# Designing a minibinder against a bacterial HNH nuclease domain-containing protein

The starting design is a 79-residue helical minibinder that rests its first two helices against the target, a bacterial HNH nuclease domain-containing protein, of which the sequence below may be a single domain. The structures described here are computed rather than measured, and so is every effect on binding.

Target sequence: MVRYGSPQTVLPRLGQGSFRVMVTDAYQRRCAVTQERTLPALEASHIKPYSDNGPHKIENGILLRSDIHRLFDNGYVTITTDLTFEVSNRIKEEFENGRDYYALNGRRILVPRNSIFRPSPEFITWHNENKYLG

Starting binder sequence: SEVEEELNKILKKVMKFGGPAIIAAQMVALAVVKFMDGEMSKDEVIKELEAHKKQAEKNGQKEFIKKIEQLLAIIRASN

A model of the two together, with the target as the first chain:
């Protein structure tokens, strides 16, 4: 029996599942904002959503704790082109809450070591302009 | 290192592949980065790139094949 301890002999097909695997790997299985490592609590987020023609590319991905992922997709948080986490004033205005999220405001995010995988300014700018509530 | 600089130049072009090659190109780039970071051995990364090359040949992805071949040449010559 040939022992293969290597994921490189498995070629996943195109789609969301492959994107999740690649982004999770590139971010070393940690949330970019909180460094959370409990993998079931993490999501591979498209910065520019696939439904808005965002590609399945690692530089259009960021690994986020599930609650932060939902806020990101709904525009209550974003990342900046300087690779910092930003929290919208709309959380406090609309929900009179958000203390734990505001405590994360301004943090430099964890990004893949190699720059080819870091969030691309193109996709960040799209999210800032089209999703983020300010 | 000079090997890593050469690899990174080609990887920048690999990251630009679109359409049906997107996932495979991203996987190739990830494998090469792991090799540069010491997480994947020379033999392991060559094996993975050859597998991707074979699939790209079946798909007729000539420009992607060319980039994989450039990466393989550099990696094989390293050390």
């Amino acid at each position: 029996m040939v022992r293969y301890g290597s994921p490189q002999t498995v070629l996943p097909r195109l789609g969301q599942g492959s994107f999740r695997v690649m982004v999770t790997d590139a971010y070393q299985r940690r949330c970019a904002v909180t460094q959370e490592r409990t993998l079931p609590a993490l999501e591979a987020s498209h910065i520019k959503p696939y439904s808005d023609n965002g590609p399945h590319k690692i530089e259009n991905g960021i690994l986020l704790r599930s609650d932060i992922h939902r806020l990101f997709d709904n525009g209550y948080v974003t990342i900046t082109t300087d690779l910092t986490f930003e929290v919208s004033n709309r959380i406090k205005e609309e929900f009179e809450n958000g203390r734990d999220y505001y405590a994360l405001n301004g943090r430099r995010i964890l990004v893949p070591r190699n720059s080819i995988f870091r969030p691309s300014p193109e996709f960040i700018t799209w999210h800032n302009e089209n999703k983020y509530l300010g | 290192s000079e090997v890593e600089e050469e690899l990174n130049k080609i990887l920048k072009k690999v990251m630009k592949f679109g359409g049906p090659a997107i996932i495979a190109a991203q996987m190739v780039a990830l494998a090469v980065v792991k090799f540069m970071d010491g997480e994947m051995s020379k033999d392991e990364v060559i094996k993975e790139l050859e597998a991707h090359k074979k699939q790209a040949e079946k798909n007729g992805q000539k420009e992607f094949i060319k980039k994989i071949e450039q990466l393989l040449a550099i990696i094989r010559a390293s050390n």

Helix 1 of the binder lies along the target's N114 to F117 segment. Binder N8 hydrogen-bonds to N114 and binder L11 rests on I116, while binder M15 touches I116 and F117 and makes a backbone hydrogen bond with target K57.

Helix 2 supplies the rest of the interface. Its I22, I23 and M27 meet target K57, S18, P12 and M22, and its Q26 lies against target M22, K57 and I58, hydrogen-bonding to the I58 backbone. Further along, binder A29, L30 and V33 gather around target F117, and binder K34 forms a salt bridge with target D25. Every mutation below is made in the binder.

## Helix 2 and the surface around target F117

The first design changes L to I at position 30 and is predicted to be neutral. Leucine in this helix 2 position lies against target M22 and F117, and isoleucine keeps both while also touching I58. The two side chains are equally large and similarly hydrophobic, so the patch appears to accept either shape. The starting design is retained.

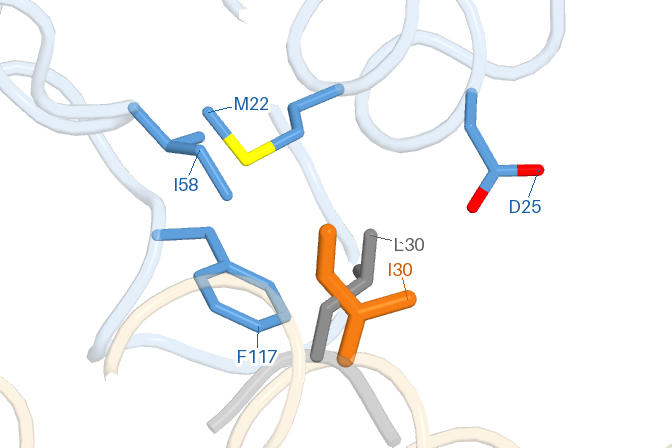
L to I at position 30 is shown near target M22, D25, I58 and F117, with the old side chain in gray, the new one in orange and target residues in blue. Throughout, dashed lines are the polar contacts of just the one model drawn; the discussion ignores those that don't recur across predictions.

With E to K at position 4 and L to M at position 30, predicted affinity is higher. Position 4, in helix 1, has no lasting contact with the target as either residue. Binder M30 keeps the contacts with target M22 and F117 and extends to D25 and A26. Its longer, flexible side chain plausibly fits more of this surface, although the charge reversal at position 4 may also contribute. Both mutations enter the best design so far.

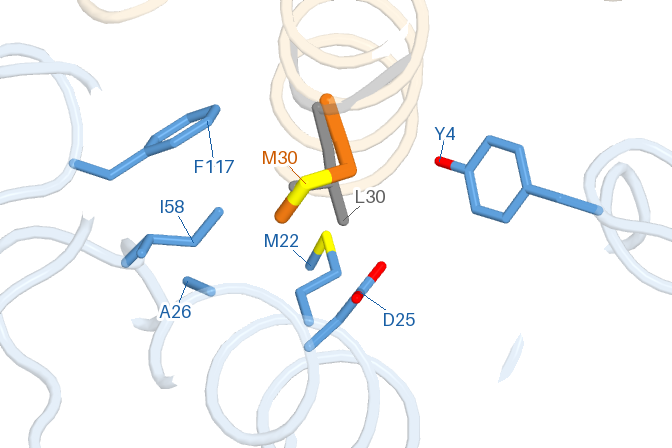
L to M at position 30 is shown with target Y4, M22, D25, A26, I58 and F117.

Combining I to K at position 22 with A to I at position 29, both in helix 2, gives a much poorer predicted binder. Previously, binder I22 lay against target K57 and binder A29 against F117. The variant has no reliable modelled placement, so its contacts cannot be read. A lysine might be repelled by target K57, and a branched isoleucine might crowd F117, but the two effects cannot be separated. Neither mutation is kept.

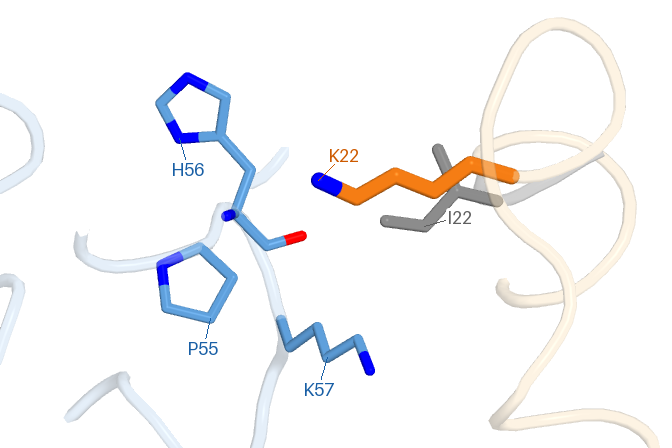
I to K at position 22 is shown beside target P55, H56 and K57.

## Helix 1, the loop at position 40 and the face of helix 2

Changing M to E at position 40 leaves predicted affinity essentially unchanged. This loop residue makes no persistent contact with the target before or after, which probably explains why a charge can replace a hydrophobic side chain with so little effect. M40 stays in the binder.

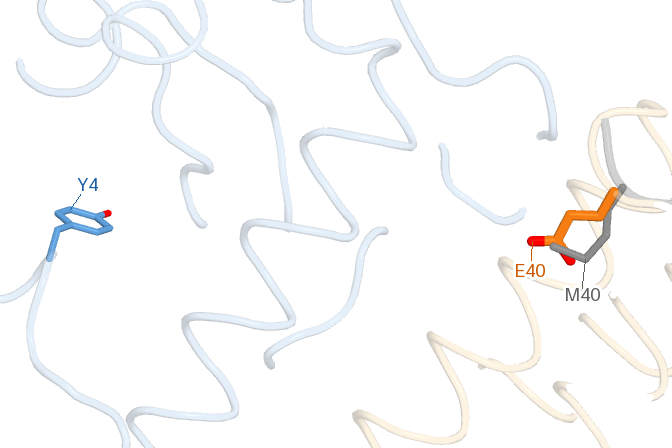
M to E at position 40 is shown with target Y4.

The mutation N to Q at position 8 is predicted to be beneficial. Both amides hydrogen-bond from helix 1 to target N114, and elsewhere binder M30 gains a contact with target I58. Glutamine is longer by a methylene group and generally suits a helix better than asparagine, so it may make the same bond with less strain. The gain belongs to this mutation alone, and Q8 joins the best design so far.

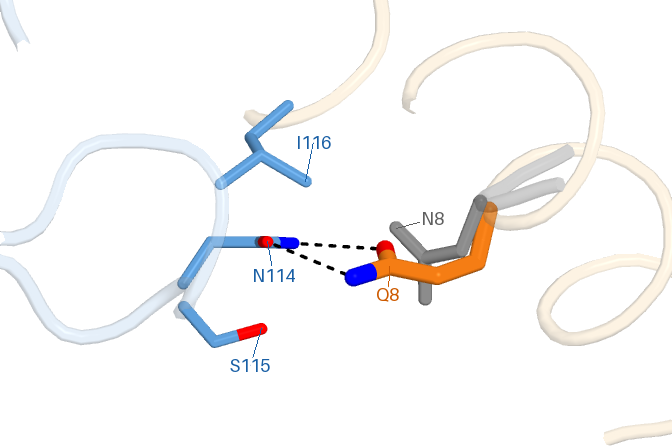
N to Q at position 8 is shown next to target N114, S115 and I116.

A design with I to V at position 23 has about the same predicted affinity as the best design so far. In helix 2, isoleucine touches target S18 and M22, whereas the shorter valine reaches only S18. The extra reach seems to matter little when the replacement is still branched and hydrophobic. I23 is retained.

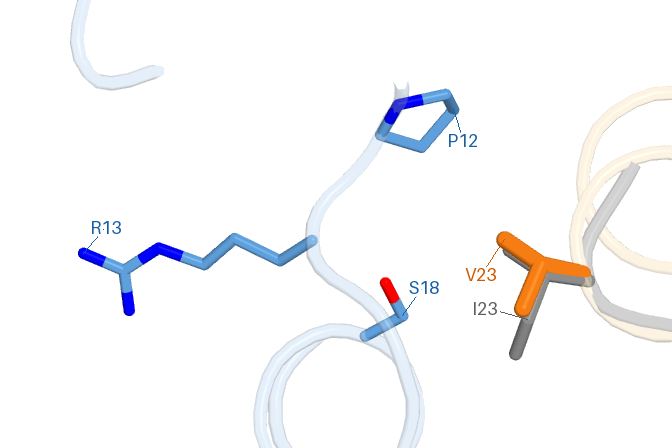
I to V at position 23 is shown near target P12, R13 and S18, with the earlier binder superimposed on the new pose.

Predicted affinity is lower with Q to R at position 8 and A to R at position 29. Binder R8 loses the hydrogen bond to target N114, while binder R29 still touches F117 and forms a salt bridge with target E59. The whole binder shifts: its I23 picks up target F19 and H56, and its V33 picks up I116. In exchange, binder L11 and M15 leave I116, and M15 loses its backbone hydrogen bond with target K57.

One reading is that the bulk at position 29 can be accommodated only by moving the binder, at a cost to helix 1 that the salt bridge does not repay. The loss of Q8 could also be responsible. Both mutations are discarded.

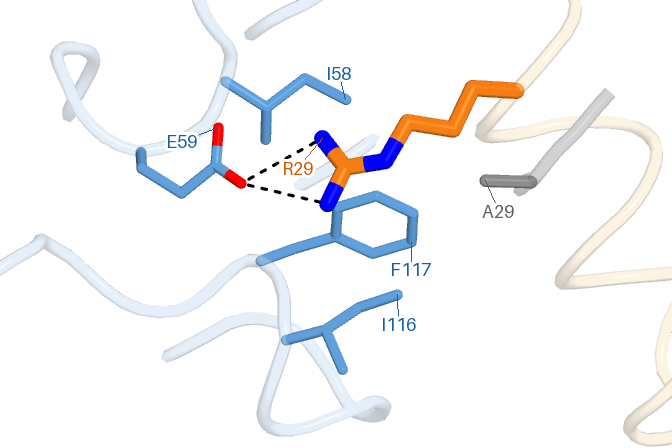
A to R at position 29 is shown among target I58, E59, I116 and F117.

Together, K to N at position 12 and K to Q at position 16 are predicted to be neutral. These helix 1 positions only graze target I116 and K57, respectively, both before and after. Their positive charges appear dispensable at the rim of the interface, but removing them brings no clear benefit, and the lysines remain.

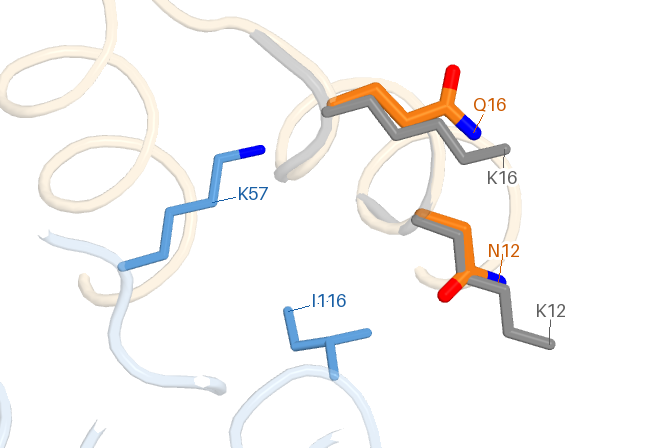
K to N at position 12 and K to Q at position 16 are shown with target K57 and I116, with the earlier binder superimposed on the new pose.

## Around the target's H56 to I58 loop

Mutating Q to I at position 26 makes predicted affinity far lower. In the best design so far, this helix 2 glutamine lies against target M22, K57 and I58 and hydrogen-bonds to the backbone of both H56 and I58. With isoleucine, no dependable binding arrangement emerges. A hydrocarbon side chain cannot satisfy those backbone groups, which suggests that the amide of Q26 anchors the binder to the loop. The glutamine is kept.

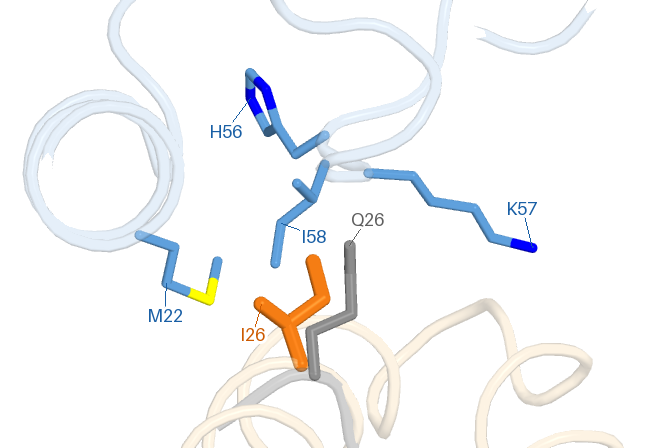
Q to I at position 26 is shown near target M22, H56, K57 and I58, with the variant superimposed on the earlier design's pose.

The design carrying I to M at position 22, A to P at position 24 and E to K at position 39 is a better predicted binder. Binder M22 lies against target H56 and K57, as isoleucine did, and position 24 in helix 2 stays clear of the target. In the binder's loop, K39 gives up the salt bridge that E39 made with target R113, and binder D37 loses its own salt bridge with that arginine.

These contacts do not explain the gain. Methionine may settle more comfortably against the target's loop, but no mutation can be credited individually. All three are carried into the best design so far.

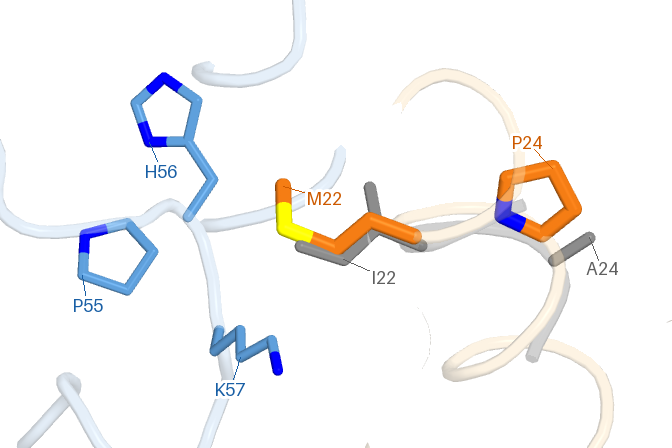
I to M at position 22 and A to P at position 24 are shown with target P55, H56 and K57.

The pairing of M to R at position 22 with K to Y at position 34 is predicted to be deleterious. Binder R22 still touches target H56 and K57, but brings a positive charge toward that lysine. Further along helix 2, Y34 replaces the salt bridge to target D25 with a hydrogen bond and lies against target L11 and D25. Charge repulsion, the lost ion pair or both could account for the decline. The binder keeps M22 and K34.

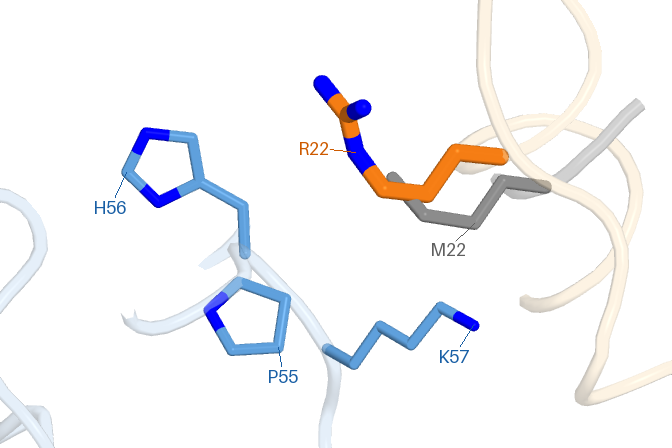
M to R at position 22 is shown beside target P55, H56 and K57.

A poorer predicted binder results from I to L at position 23 together with Q to R at position 26. Binder L23 touches target L14 and H56 in place of S18 and M22. Binder R26 still lies against target M22, K57 and I58 and gains a salt bridge with E59, but it loses the hydrogen bonds to the loop backbone and sits close to the like-charged K57.

Other contacts also disappear: the hydrogen bond that binder Q8 had been making with target S115, the backbone bond between binder M15 and target K57, and the contact of binder M30 with target D25. The result is consistent with a need for the amide at position 26, though L23 may share responsibility. Neither change is adopted.

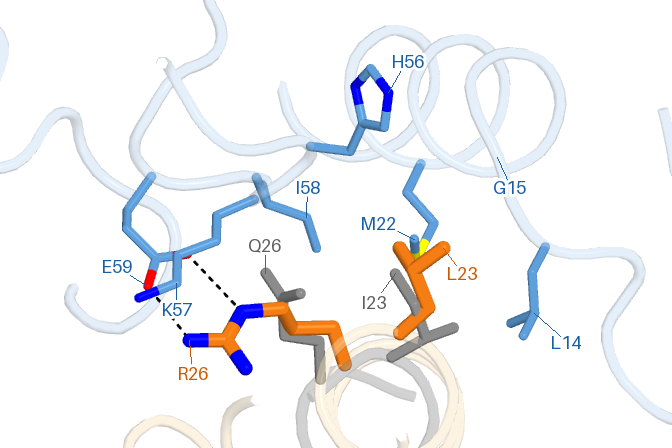
Q to R at position 26 and I to L at position 23 are shown with target L14, G15, M22, H56, K57, I58 and E59.

## Along helix 2 and out to helix 4

On its own, A to H at position 29 is predicted to be strongly deleterious. Alanine lies directly against target F117, and with histidine the binder finds no credible position on the target. The likely cause is lack of room for a ring where a methyl group sufficed, which also fits the earlier designs with isoleucine and arginine here. A29 is retained.

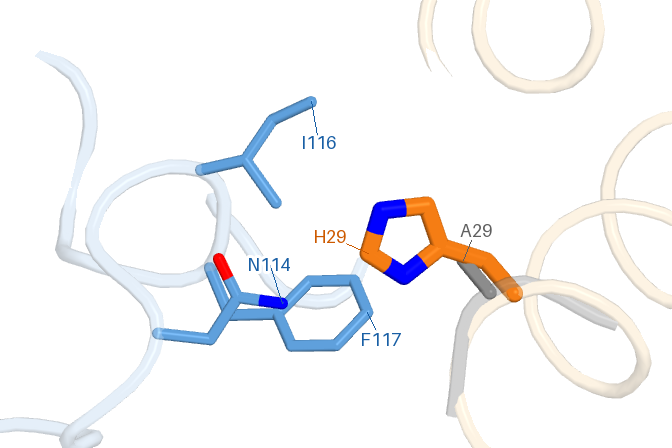
A to H at position 29 is shown near target N114, I116 and F117.

Predicted affinity hardly moves with P to A at position 24 and Q to E at position 70. Neither site, in helix 2 and helix 4 respectively, has a sustained contact with the target in either form. Since this design restores the original alanine, the proline was probably not the main source of the gain it accompanied. The best design so far is unchanged and keeps P24.

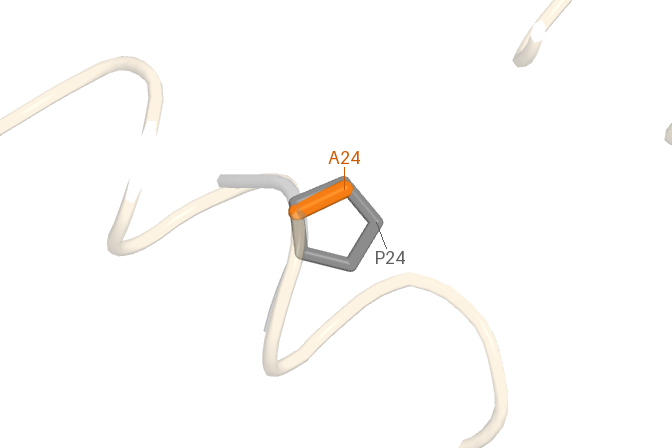
P to A at position 24 is shown with no target residue close enough to be drawn.

Introducing I to N at position 23, M to L at position 27 and D to A at position 37 leads to much lower predicted affinity. Binder N23 leaves target S18 and M22 and only brushes K57. Position 27, already in faint contact with target S18 and M22, now grazes only the latter, and position 37 loses its marginal contact with target R113. The binder shifts, so that its M22 leaves target H56 and K57 and its Q26 loses the hydrogen bond to the H56 backbone.

Because valine was tolerated at position 23, a polar residue on this hydrophobic face is a reasonable suspect, but the other two mutations cannot be excluded. None is carried forward.

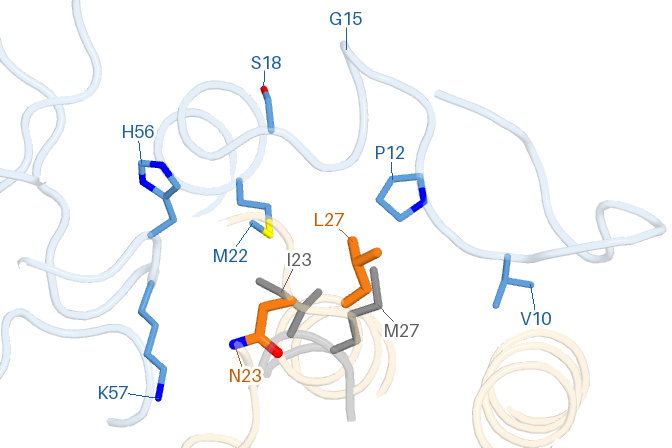
I to N at position 23 and M to L at position 27 are shown with target V10, P12, G15, S18, M22, H56 and K57.

With A to F at position 29, the design is a far poorer predicted binder. The close contact of alanine with target F117 gives way to a complex that cannot be modelled with any certainty. Phenylalanine might seem a natural partner for another aromatic ring, but stacking needs space. Its outcome matches that of histidine, suggesting that size is the obstacle regardless of polarity. The alanine stays.

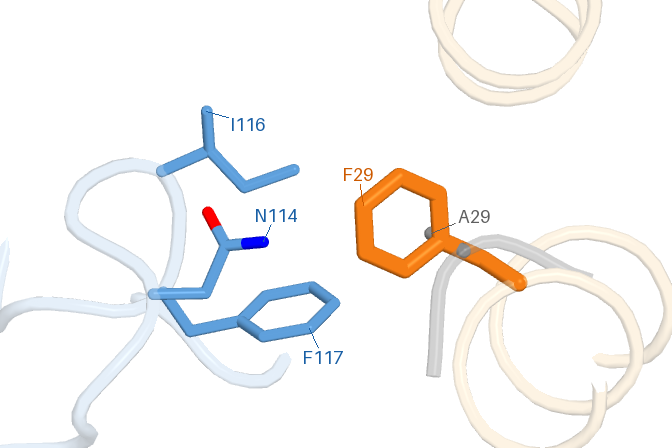
A to F at position 29 is shown near target N114, I116 and F117.

## The resulting design

The best design overall carries E to K at position 4, N to Q at position 8, I to M at position 22, A to P at position 24, L to M at position 30 and E to K at position 39. It is a far better predicted binder than the starting design, and its interface is modelled with confidence.

Final binder sequence: SEVKEELQKILKKVMKFGGPAMIPAQMVAMAVVKFMDGKMSKDEVIKELEAHKKQAEKNGQKEFIKKIEQLLAIIRASN

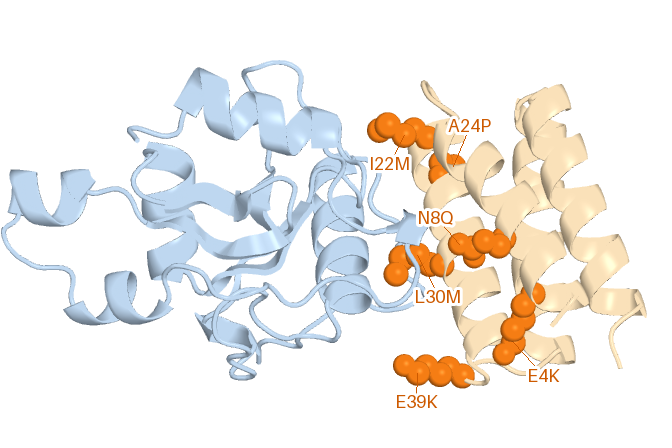
The whole final complex is shown with the target in pale blue, the binder in pale orange and the side chains that differ from the start as orange spheres.

## What the target wants from a binder

The predictions favor glutamine at binder position 26, where it hydrogen-bonds to the backbone of target H56 and I58, and alanine at position 29, tight against target F117. Single substitutions at these sites are strongly deleterious in the models. Glutamine is also preferred to asparagine at position 8, where it bonds to target N114 and S115.

Around these residues, the predictions favor hydrophobic side chains. Methionine at position 30 spreads across target M22, D25, A26, I58 and F117, and methionine at position 22 lies on target H56 and K57, although both arrived with other mutations. Position 23 accepts isoleucine or valine against target S18. Binder L11, M15 and V33 cover the target's N114 to F117 segment but were never varied, and lysine at position 34 complements target D25. Changes at positions 12, 16, 24, 40 and 70 appear to matter little.

The predictions argue against bulk at position 29 and against losing the amide at position 26. Less certainly, since the mutations came in combination, they disfavor positive charge at position 22, asparagine at position 23, arginine at position 8 and tyrosine at position 34. Salt bridges to target R113 appear dispensable, and both designs that gain one to E59 have lower predicted affinity. What the predictions favor is a close hydrophobic fit that preserves the hydrogen bonds to the target's loop backbone.